# A nanobody against an AsnC family regulator

The target was an AsnC family transcriptional regulator from Rhodobacterales, possibly a single domain of it.

Target sequence: MTTPLIIQLRCKPGTTYAVANAILLREFHSELYSTSGDFDLLLKVYPPEDADIGYFVDECFKGIEGIERTLTTLTFKAF

Starting nanobody, numbered sequentially: QVQLQESGGGLVQAGGSLRLSCVASGRLDSDWLHVWFRQAPGKERKFVAAIFEGRPEYAESVKGRFTISRDNAKNTVHLQMNSLKPEDTAVYYCHSAHMRSIEQYWGKGTQVTVSS

This is the structural model for those sequences.
């Protein structure tokens, strides 16, 4: 079992739920949250073992319109 | 297993109105994103409107003309469609997806036809 990535997304105004739905349809997430602050969505996803993290994340969102920024946080150990 | 069923489609003249309903067979709590899509013949399915926790969002092409709402007591999502145009002609699908799992459901669709 890999440790999860925490990915925050900032969406173009008025597109947050379309972006959320596109993610939900792709079923790569474990949890997705609507958030306040500098980002609109927070996503938890478990990459495959030995994945190229940069490539994996790029492929997860490829073709989804409305994403302005992402911030990926790697995790190392859960407490 | 939840089933979604759309109703309210039909034939209407341009400028007219229709109200679509999507009824869920079981209760979906507040962690669900509810969406209307539409698909014209030979085209890709397109996002129309969504609602999450009472907050709506709309595709630009329908903003100001369509209103999405949810009746939690009746497990029903509505799409009020006003000022209809021939380009709104499509099969309309409702979709509900759980935000914190991969659980999701689709309706079978309801035809909306807008004549000139």
């Amino acid at each position: 079992m890999t440790t999860p990535l925490i990915i925050q997304l900032r969406c173009k105004p008025g597109t947050t739920y379309a972006v959320a739905n596109a993610i939900l349809l792709r079923e790569f997430h474990s949890e997705l949250y609507s958030t306040s602050g500098d980002f609109d969505l927070l996503l938890k996803v478990y990459p495959p073992e030995d994945a190229d993290i940069g490539y994996f994340v790029d492929e997860c969102f490829k073709g989804i319109e409305g994403i302005e920024r992402t911030l990926t946080t790697l995790t190392f150990k859960a407490f | 297993q939840v089933q979604l069923q759309e109703s309210g489609g039909g034939l209407v003249q341009a400028g007219g109105s229709l109200r679509l309903s999507c009824v869920a067979s079981g209760r979906l709590d507040s962690d669900w994103l509810h969406v209307w899509f539409r698909q014209a013949p030979g085209k890709e399915r397109k996002f129309v409107a969504a609602i999450f926790e009472g907050r709506p969002e709309y595709a630009e092409s329908v903003k100001g003309r369509f209103t999405i709402s949810r009746d939690n007591a009746k497990n029903t999502v509505h799409l009020q469609m006003n000022s209809l145009k021939p380009e709104d002609t499509a099969v309309y699908y409702c979709h509900s997806a759980h935000m914190r799992s991969i659980e999701q459901y689709w309706g079978k669709g309801t035809q909306v036809t807008v004549s000139s």

All structures and effects on binding were computed, not measured.

## CDR2 and the target helix

Step 1 combined the binder mutations Phe52His and Glu57His. Phe52 had packed against target Tyr17 and Ser34, while Glu57 had rested on Gly14, Thr16 and Tyr17, hydrogen-bonding to the backbone of the latter two. The variant severely underperformed the starting design in silico and had no reliable pose. Histidine probably replaced the carboxylate poorly, though either mutation could have been responsible.

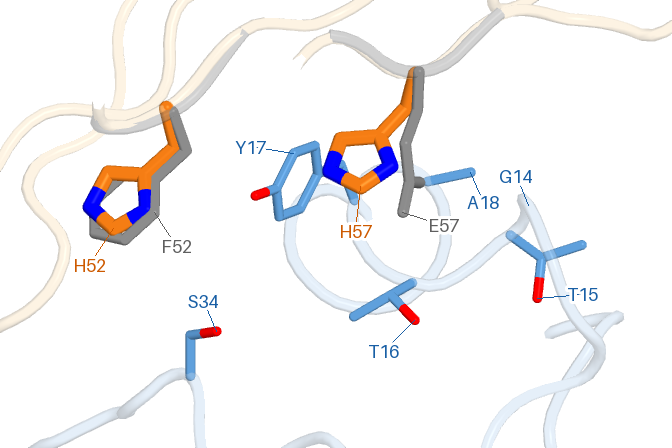
Glu57His and Phe52His near target Thr16, Tyr17 and Ser34, overlaid on the earlier pose, with old side chains gray, new ones orange and target residues blue. Only one of the repeated predictions is pictured each time, with dashes for its possible hydrogen bonds; only those that persist from model to model count as bonds in the text.

Step 2 made Arg55Lys and Tyr58Thr. Arg55 had packed against and hydrogen-bonded to target Tyr17, whereas Tyr58 had only grazed Gly14. The pair gave a better predicted binder and became the running best. Lys55 kept the packing without the hydrogen bond, Thr58 still grazed Gly14, and binder Phe47 gained contact with Tyr17. Packing around that ring may have mattered more than the lost bond.

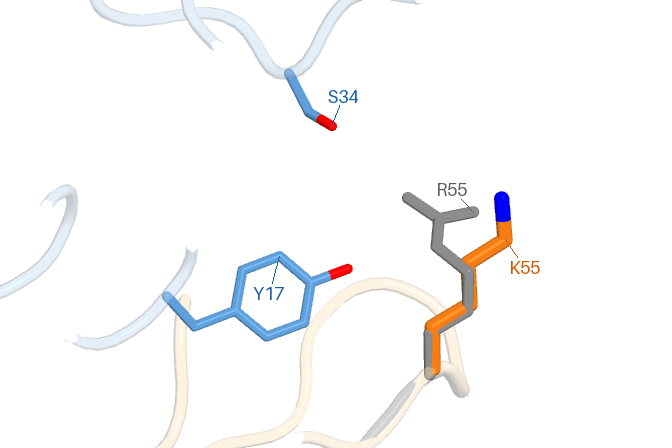
Arg55Lys beside target Tyr17 and Ser34.

## The two ends of the interface

Step 3, Gln104Ile, changed a CDR3 residue that had hydrogen-bonded to target Glu27. The predicted effect was strongly negative, and the complex could not be modelled with confidence. Isoleucine's side chain cannot donate a hydrogen bond, so it probably left the acidic Glu27 without a partner.

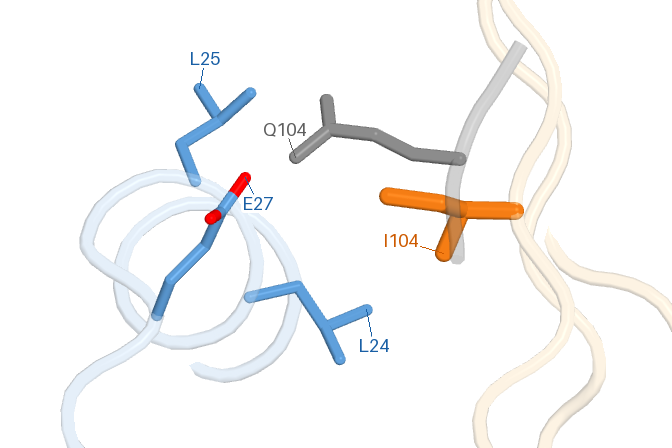
Gln104Ile near target Leu24, Leu25 and Glu27.

Step 4 paired Glu57Phe, at the residue bonded to the backbone of target Thr16 and Tyr17, with His95Gln. His95 had hydrogen-bonded to target Asn21 and packed against Leu25. This was a far poorer predicted binder than the running best, with no dependable pose. Backbone NH groups at the start of a helix favor an acceptor such as glutamate, a role phenylalanine cannot fill. The cost of losing His95 could not be separated out.

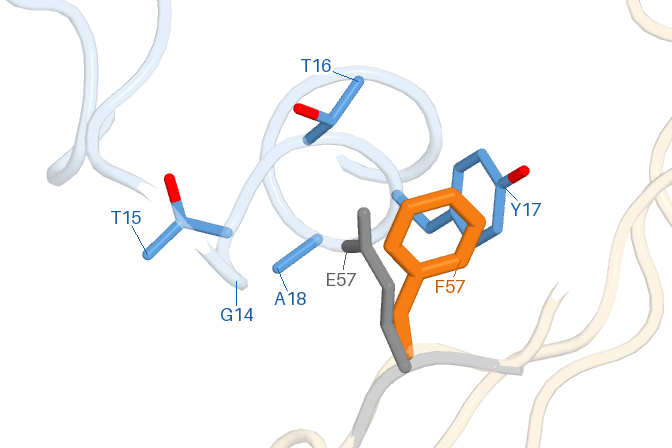
Glu57Phe near target Gly14, Thr16 and Tyr17, superimposed on the earlier pose.

## CDR3 beside target His29

Step 5 tried Ser101Gly, where the serine's backbone had hydrogen-bonded to target His29. The design underperformed by a wide margin in silico, and its placement was uncertain. Glycine has the same backbone bonding groups, but its flexibility may have loosened the loop that positioned them.

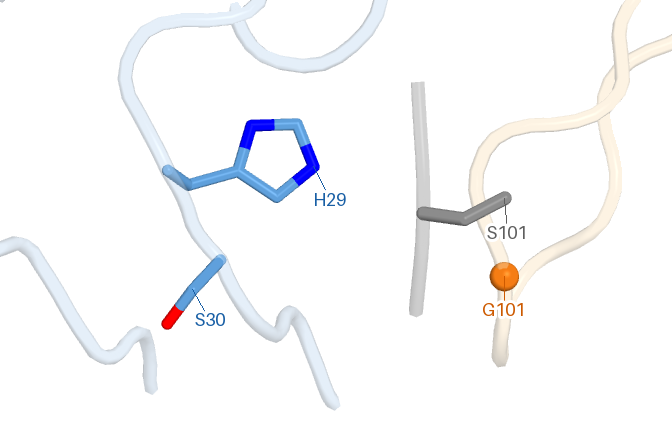
Ser101Gly beside target His29 and Ser30.

Step 6 changed the same His29-bonded serine with Ser101Lys. The predicted effect was negative. Lys101 made no lasting contact with the target, and binder Arg100 lost its packing against target Glu31, suggesting that the loop had shifted.

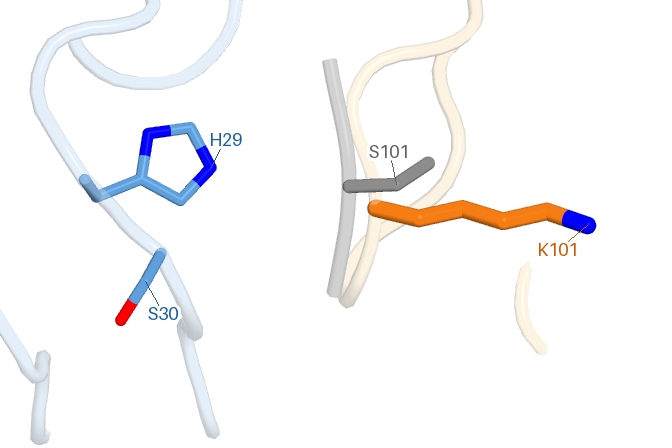
Ser101Lys beside target His29 and Ser30.

Step 7 combined Ser101Arg, again at the His29 contact, with Trp32Tyr, at a CDR1 residue that had no consistent target contact. The variant outperformed the running best in silico and replaced it. Tyr32 also lacked a consistent contact, while Arg101 kept the backbone bond and binder Ile102 gained packing against His29. The loop may have sat more snugly, though neither mutation could be credited alone. Given the lysine result, positive charge by itself was an unlikely explanation.

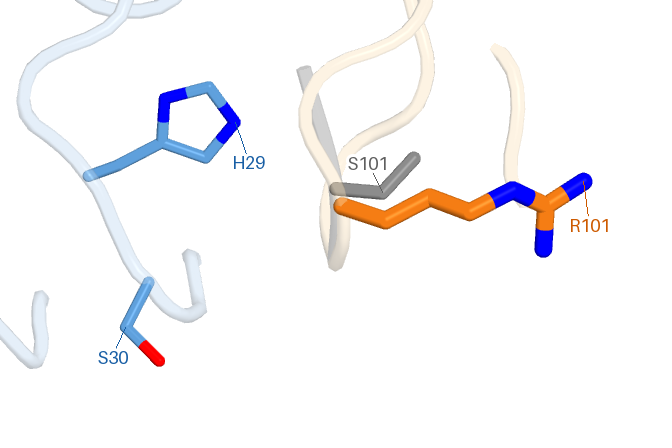
Ser101Arg beside target His29 and Ser30.

Step 8 introduced Phe52Tyr and Arg101Gly, altering a ring packed against target Tyr17 and the residue bonded to His29. The result was a much poorer predicted binder without a trustworthy pose. Glycine at 101 had already been costly alone, so little could be concluded about tyrosine's added hydroxyl.

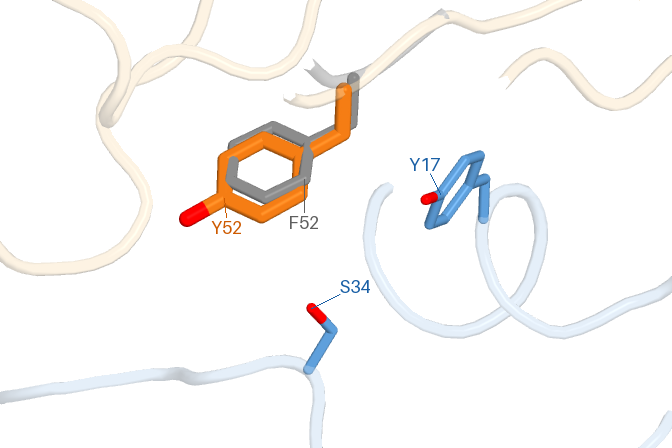
Phe52Tyr near target Tyr17 and Ser34.

## The target helix and adjoining loop

Step 9 made Glu57Arg and Ile102Gln. Glu57 had bonded to the start of the target helix, and Ile102 had packed against target Glu27 and His29. The predicted effect was sharply negative, with no convincing pose. Arginine probably suited the helix's partially positive end badly, and glutamine may have weakened the packing at 102.

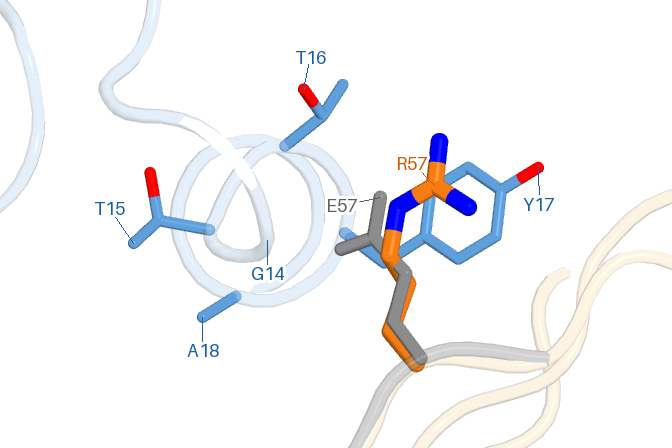
Glu57Arg near target Gly14, Thr16 and Tyr17, overlaid on the earlier pose.

Step 10, Glu57Tyr with Gln104Thr, replaced the hydrogen-bond partners of the target's Thr16–Tyr17 backbone and of its Glu27. In silico, the pair fell far below the running best and could not be placed reliably. Tyrosine was probably too bulky and threonine too short to reproduce those bonds, though either loss might have sufficed.

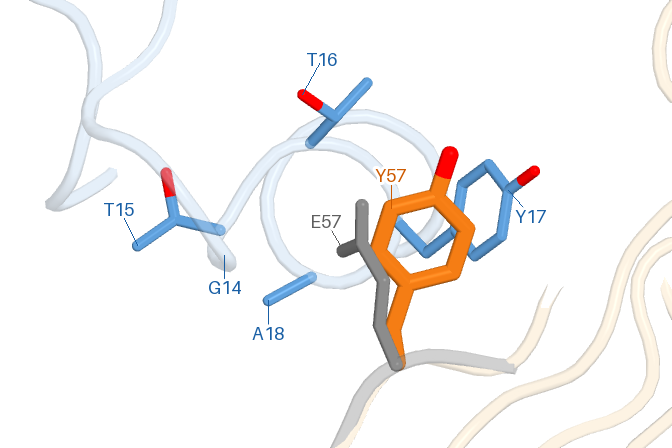
Glu57Tyr near target Gly14, Thr16 and Tyr17, superimposed on the earlier pose.

Step 11 tested Arg101Trp alone, at the backbone link to target His29. It yielded a far poorer predicted binder whose pose was unresolved. The large, rigid indole may have been incompatible with the loop's bound shape.

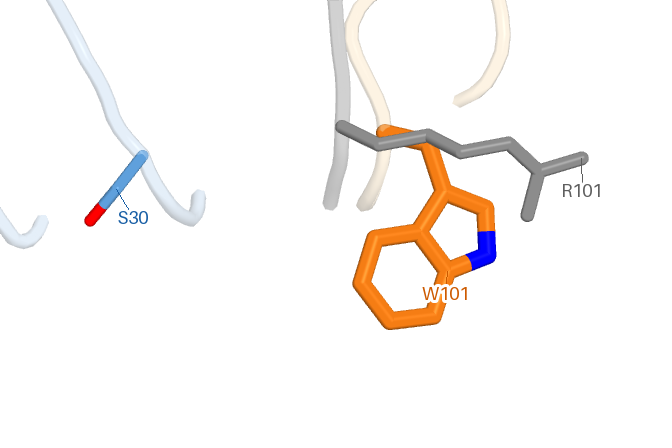
Arg101Trp near target Ser30.

Step 12, Ala50Gly, removed a CDR2 methyl group that had packed against target Tyr17. The predicted effect was positive, and this design became the running best. Gly50 only brushed Tyr17, but binder Lys55 gained a backbone hydrogen bond to it. Farther away, binder Gln104 gained packing against target Leu25 and a bond to its backbone. The freed space may have let the helix settle more closely against the nanobody.

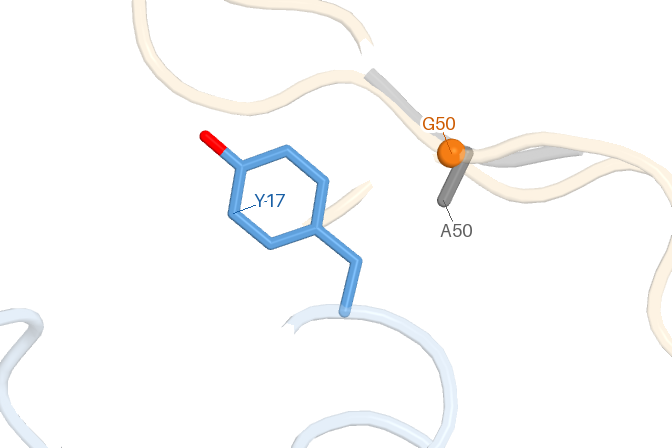
Ala50Gly beside target Tyr17.

## The target strand and helix

Step 13 combined Arg101Thr and Ile102Arg. Arg101 had bonded to target His29 through its backbone, and Ile102 had packed against Glu27 and His29. The variant underperformed heavily in silico. Arg102 packed against His29 and bonded to the backbones of both target residues, but Thr101 had no stable contact. Binder His98 also lost a backbone bond to His29, Met99 its packing on Leu24, and Arg100 its packing on Glu31. The new bonds apparently did not compensate for disturbing the rest of CDR3.

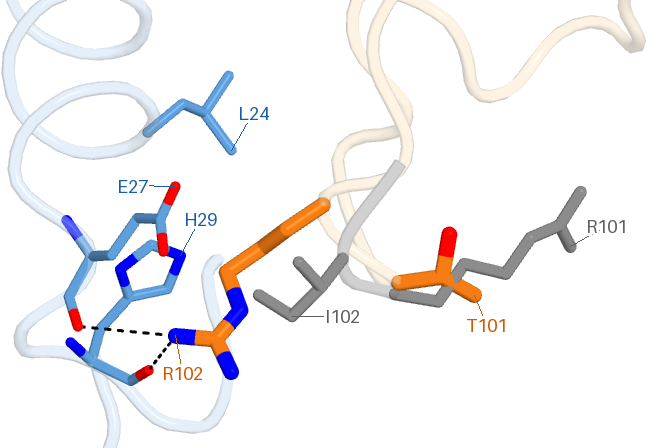
Ile102Arg and Arg101Thr near target Leu24, Glu27 and His29, with the old binder overlaid on the new pose.

Step 14 made Val35Pro and Met99Val. Val35 had touched target Asn21, while Met99 had packed against Leu24 and Leu32 and paired backbone to backbone with Leu32. The predicted effect was strongly negative, leaving no credible pose. Proline may have distorted the nanobody's strand, or valine may have been too short to reach both leucines.

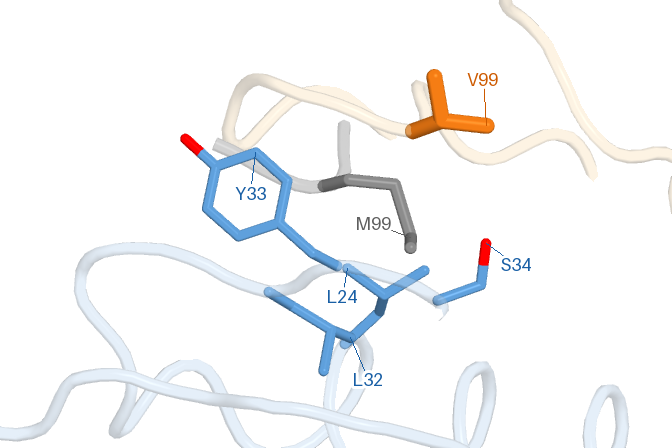
Met99Val among target Leu24, Leu32, Tyr33 and Ser34.

Step 15 paired His95Phe with Arg100His. His95 had bonded to target Asn21 and touched Leu25, and Arg100 had packed against Glu31 and Tyr33 and bonded to the Leu32 backbone. A much poorer predicted binder resulted, with its position on the target uncertain. Phenylalanine lacks histidine's hydrogen-bonding nitrogens, and histidine lacks arginine's reach and dependable charge, so both mutations may have contributed.

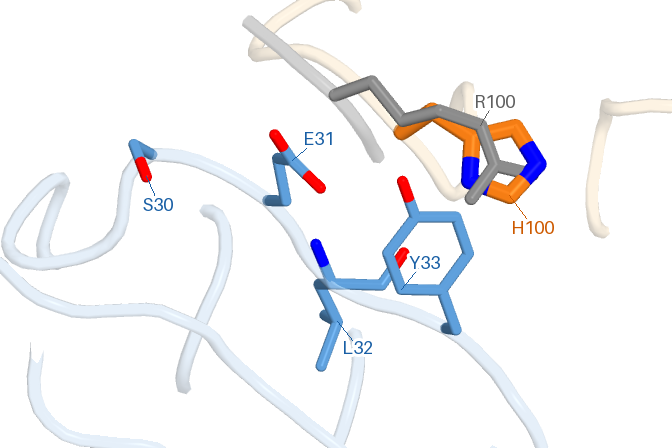
Arg100His near target Glu31, Leu32 and Tyr33.

Step 16 combined Glu57Tyr, at the residue bonded to the start of the target helix, with Thr58Pro, at one that had grazed target Gly14. The design greatly underperformed the running best in silico and gave no reliable pose. The missing carboxylate was again a likely cause, and proline may also have strained the binder's backbone.

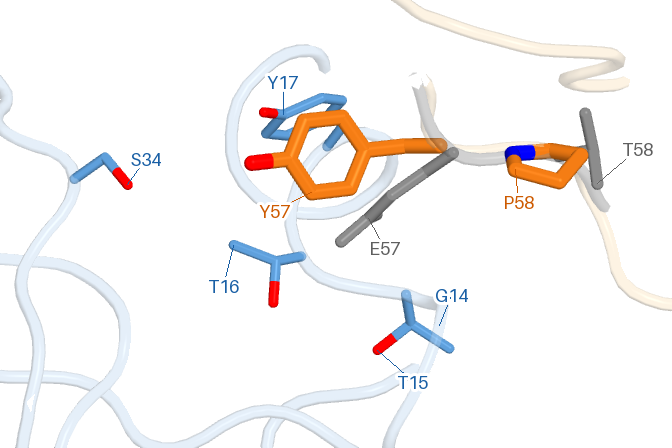
Glu57Tyr and Thr58Pro near target Gly14, Thr16 and Tyr17, superimposed on the earlier pose.

## The whole interface

The best design came from step 12 and carried Trp32Tyr, Ala50Gly, Arg55Lys, Tyr58Thr and Ser101Arg. It was a far better predicted binder than the starting nanobody, with a confidently modelled interface.

Final sequence: QVQLQESGGGLVQAGGSLRLSCVASGRLDSDYLHVWFRQAPGKERKFVAGIFEGKPETAESVKGRFTISRDNAKNTVHLQMNSLKPEDTAVYYCHSAHMRRIEQYWGKGTQVTVSS

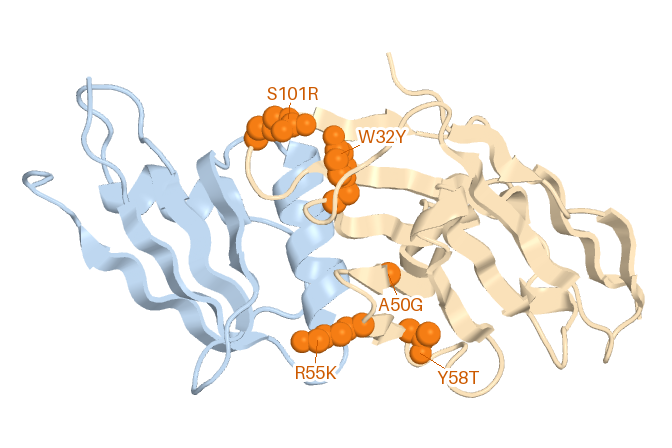
The final complex, with the target pale blue, the binder pale orange and side chains that differ from the start as orange spheres.

Along the target helix, the predictions favored close packing around Tyr17 by binder Leu33, Phe47 and Phe52, with glycine leaving room at 50. They also favored keeping the acidic Glu57 against the Thr16–Tyr17 backbone and the hydrogen-bonding His95 against Asn21, although both were only ever replaced alongside another mutation. Binder Leu33, Val35, Phe37, Ala97 and Trp106 covered the helix from Ala20 to Leu25 with nonpolar side chains.

At the target's loop and strand, the predictions favored a CDR3 that kept its backbone bonds to His29 and Leu32. The best design supported these with a long hydrophobic Met99, arginines at 100 and 101, a nonpolar Ile102, and Gln104 as a hydrogen-bond donor to target Glu27. The clearest things to avoid, each tested alone, were glycine, lysine or tryptophan at 101 and isoleucine at 104. Paired mutations also argued against aromatic or basic residues at 57.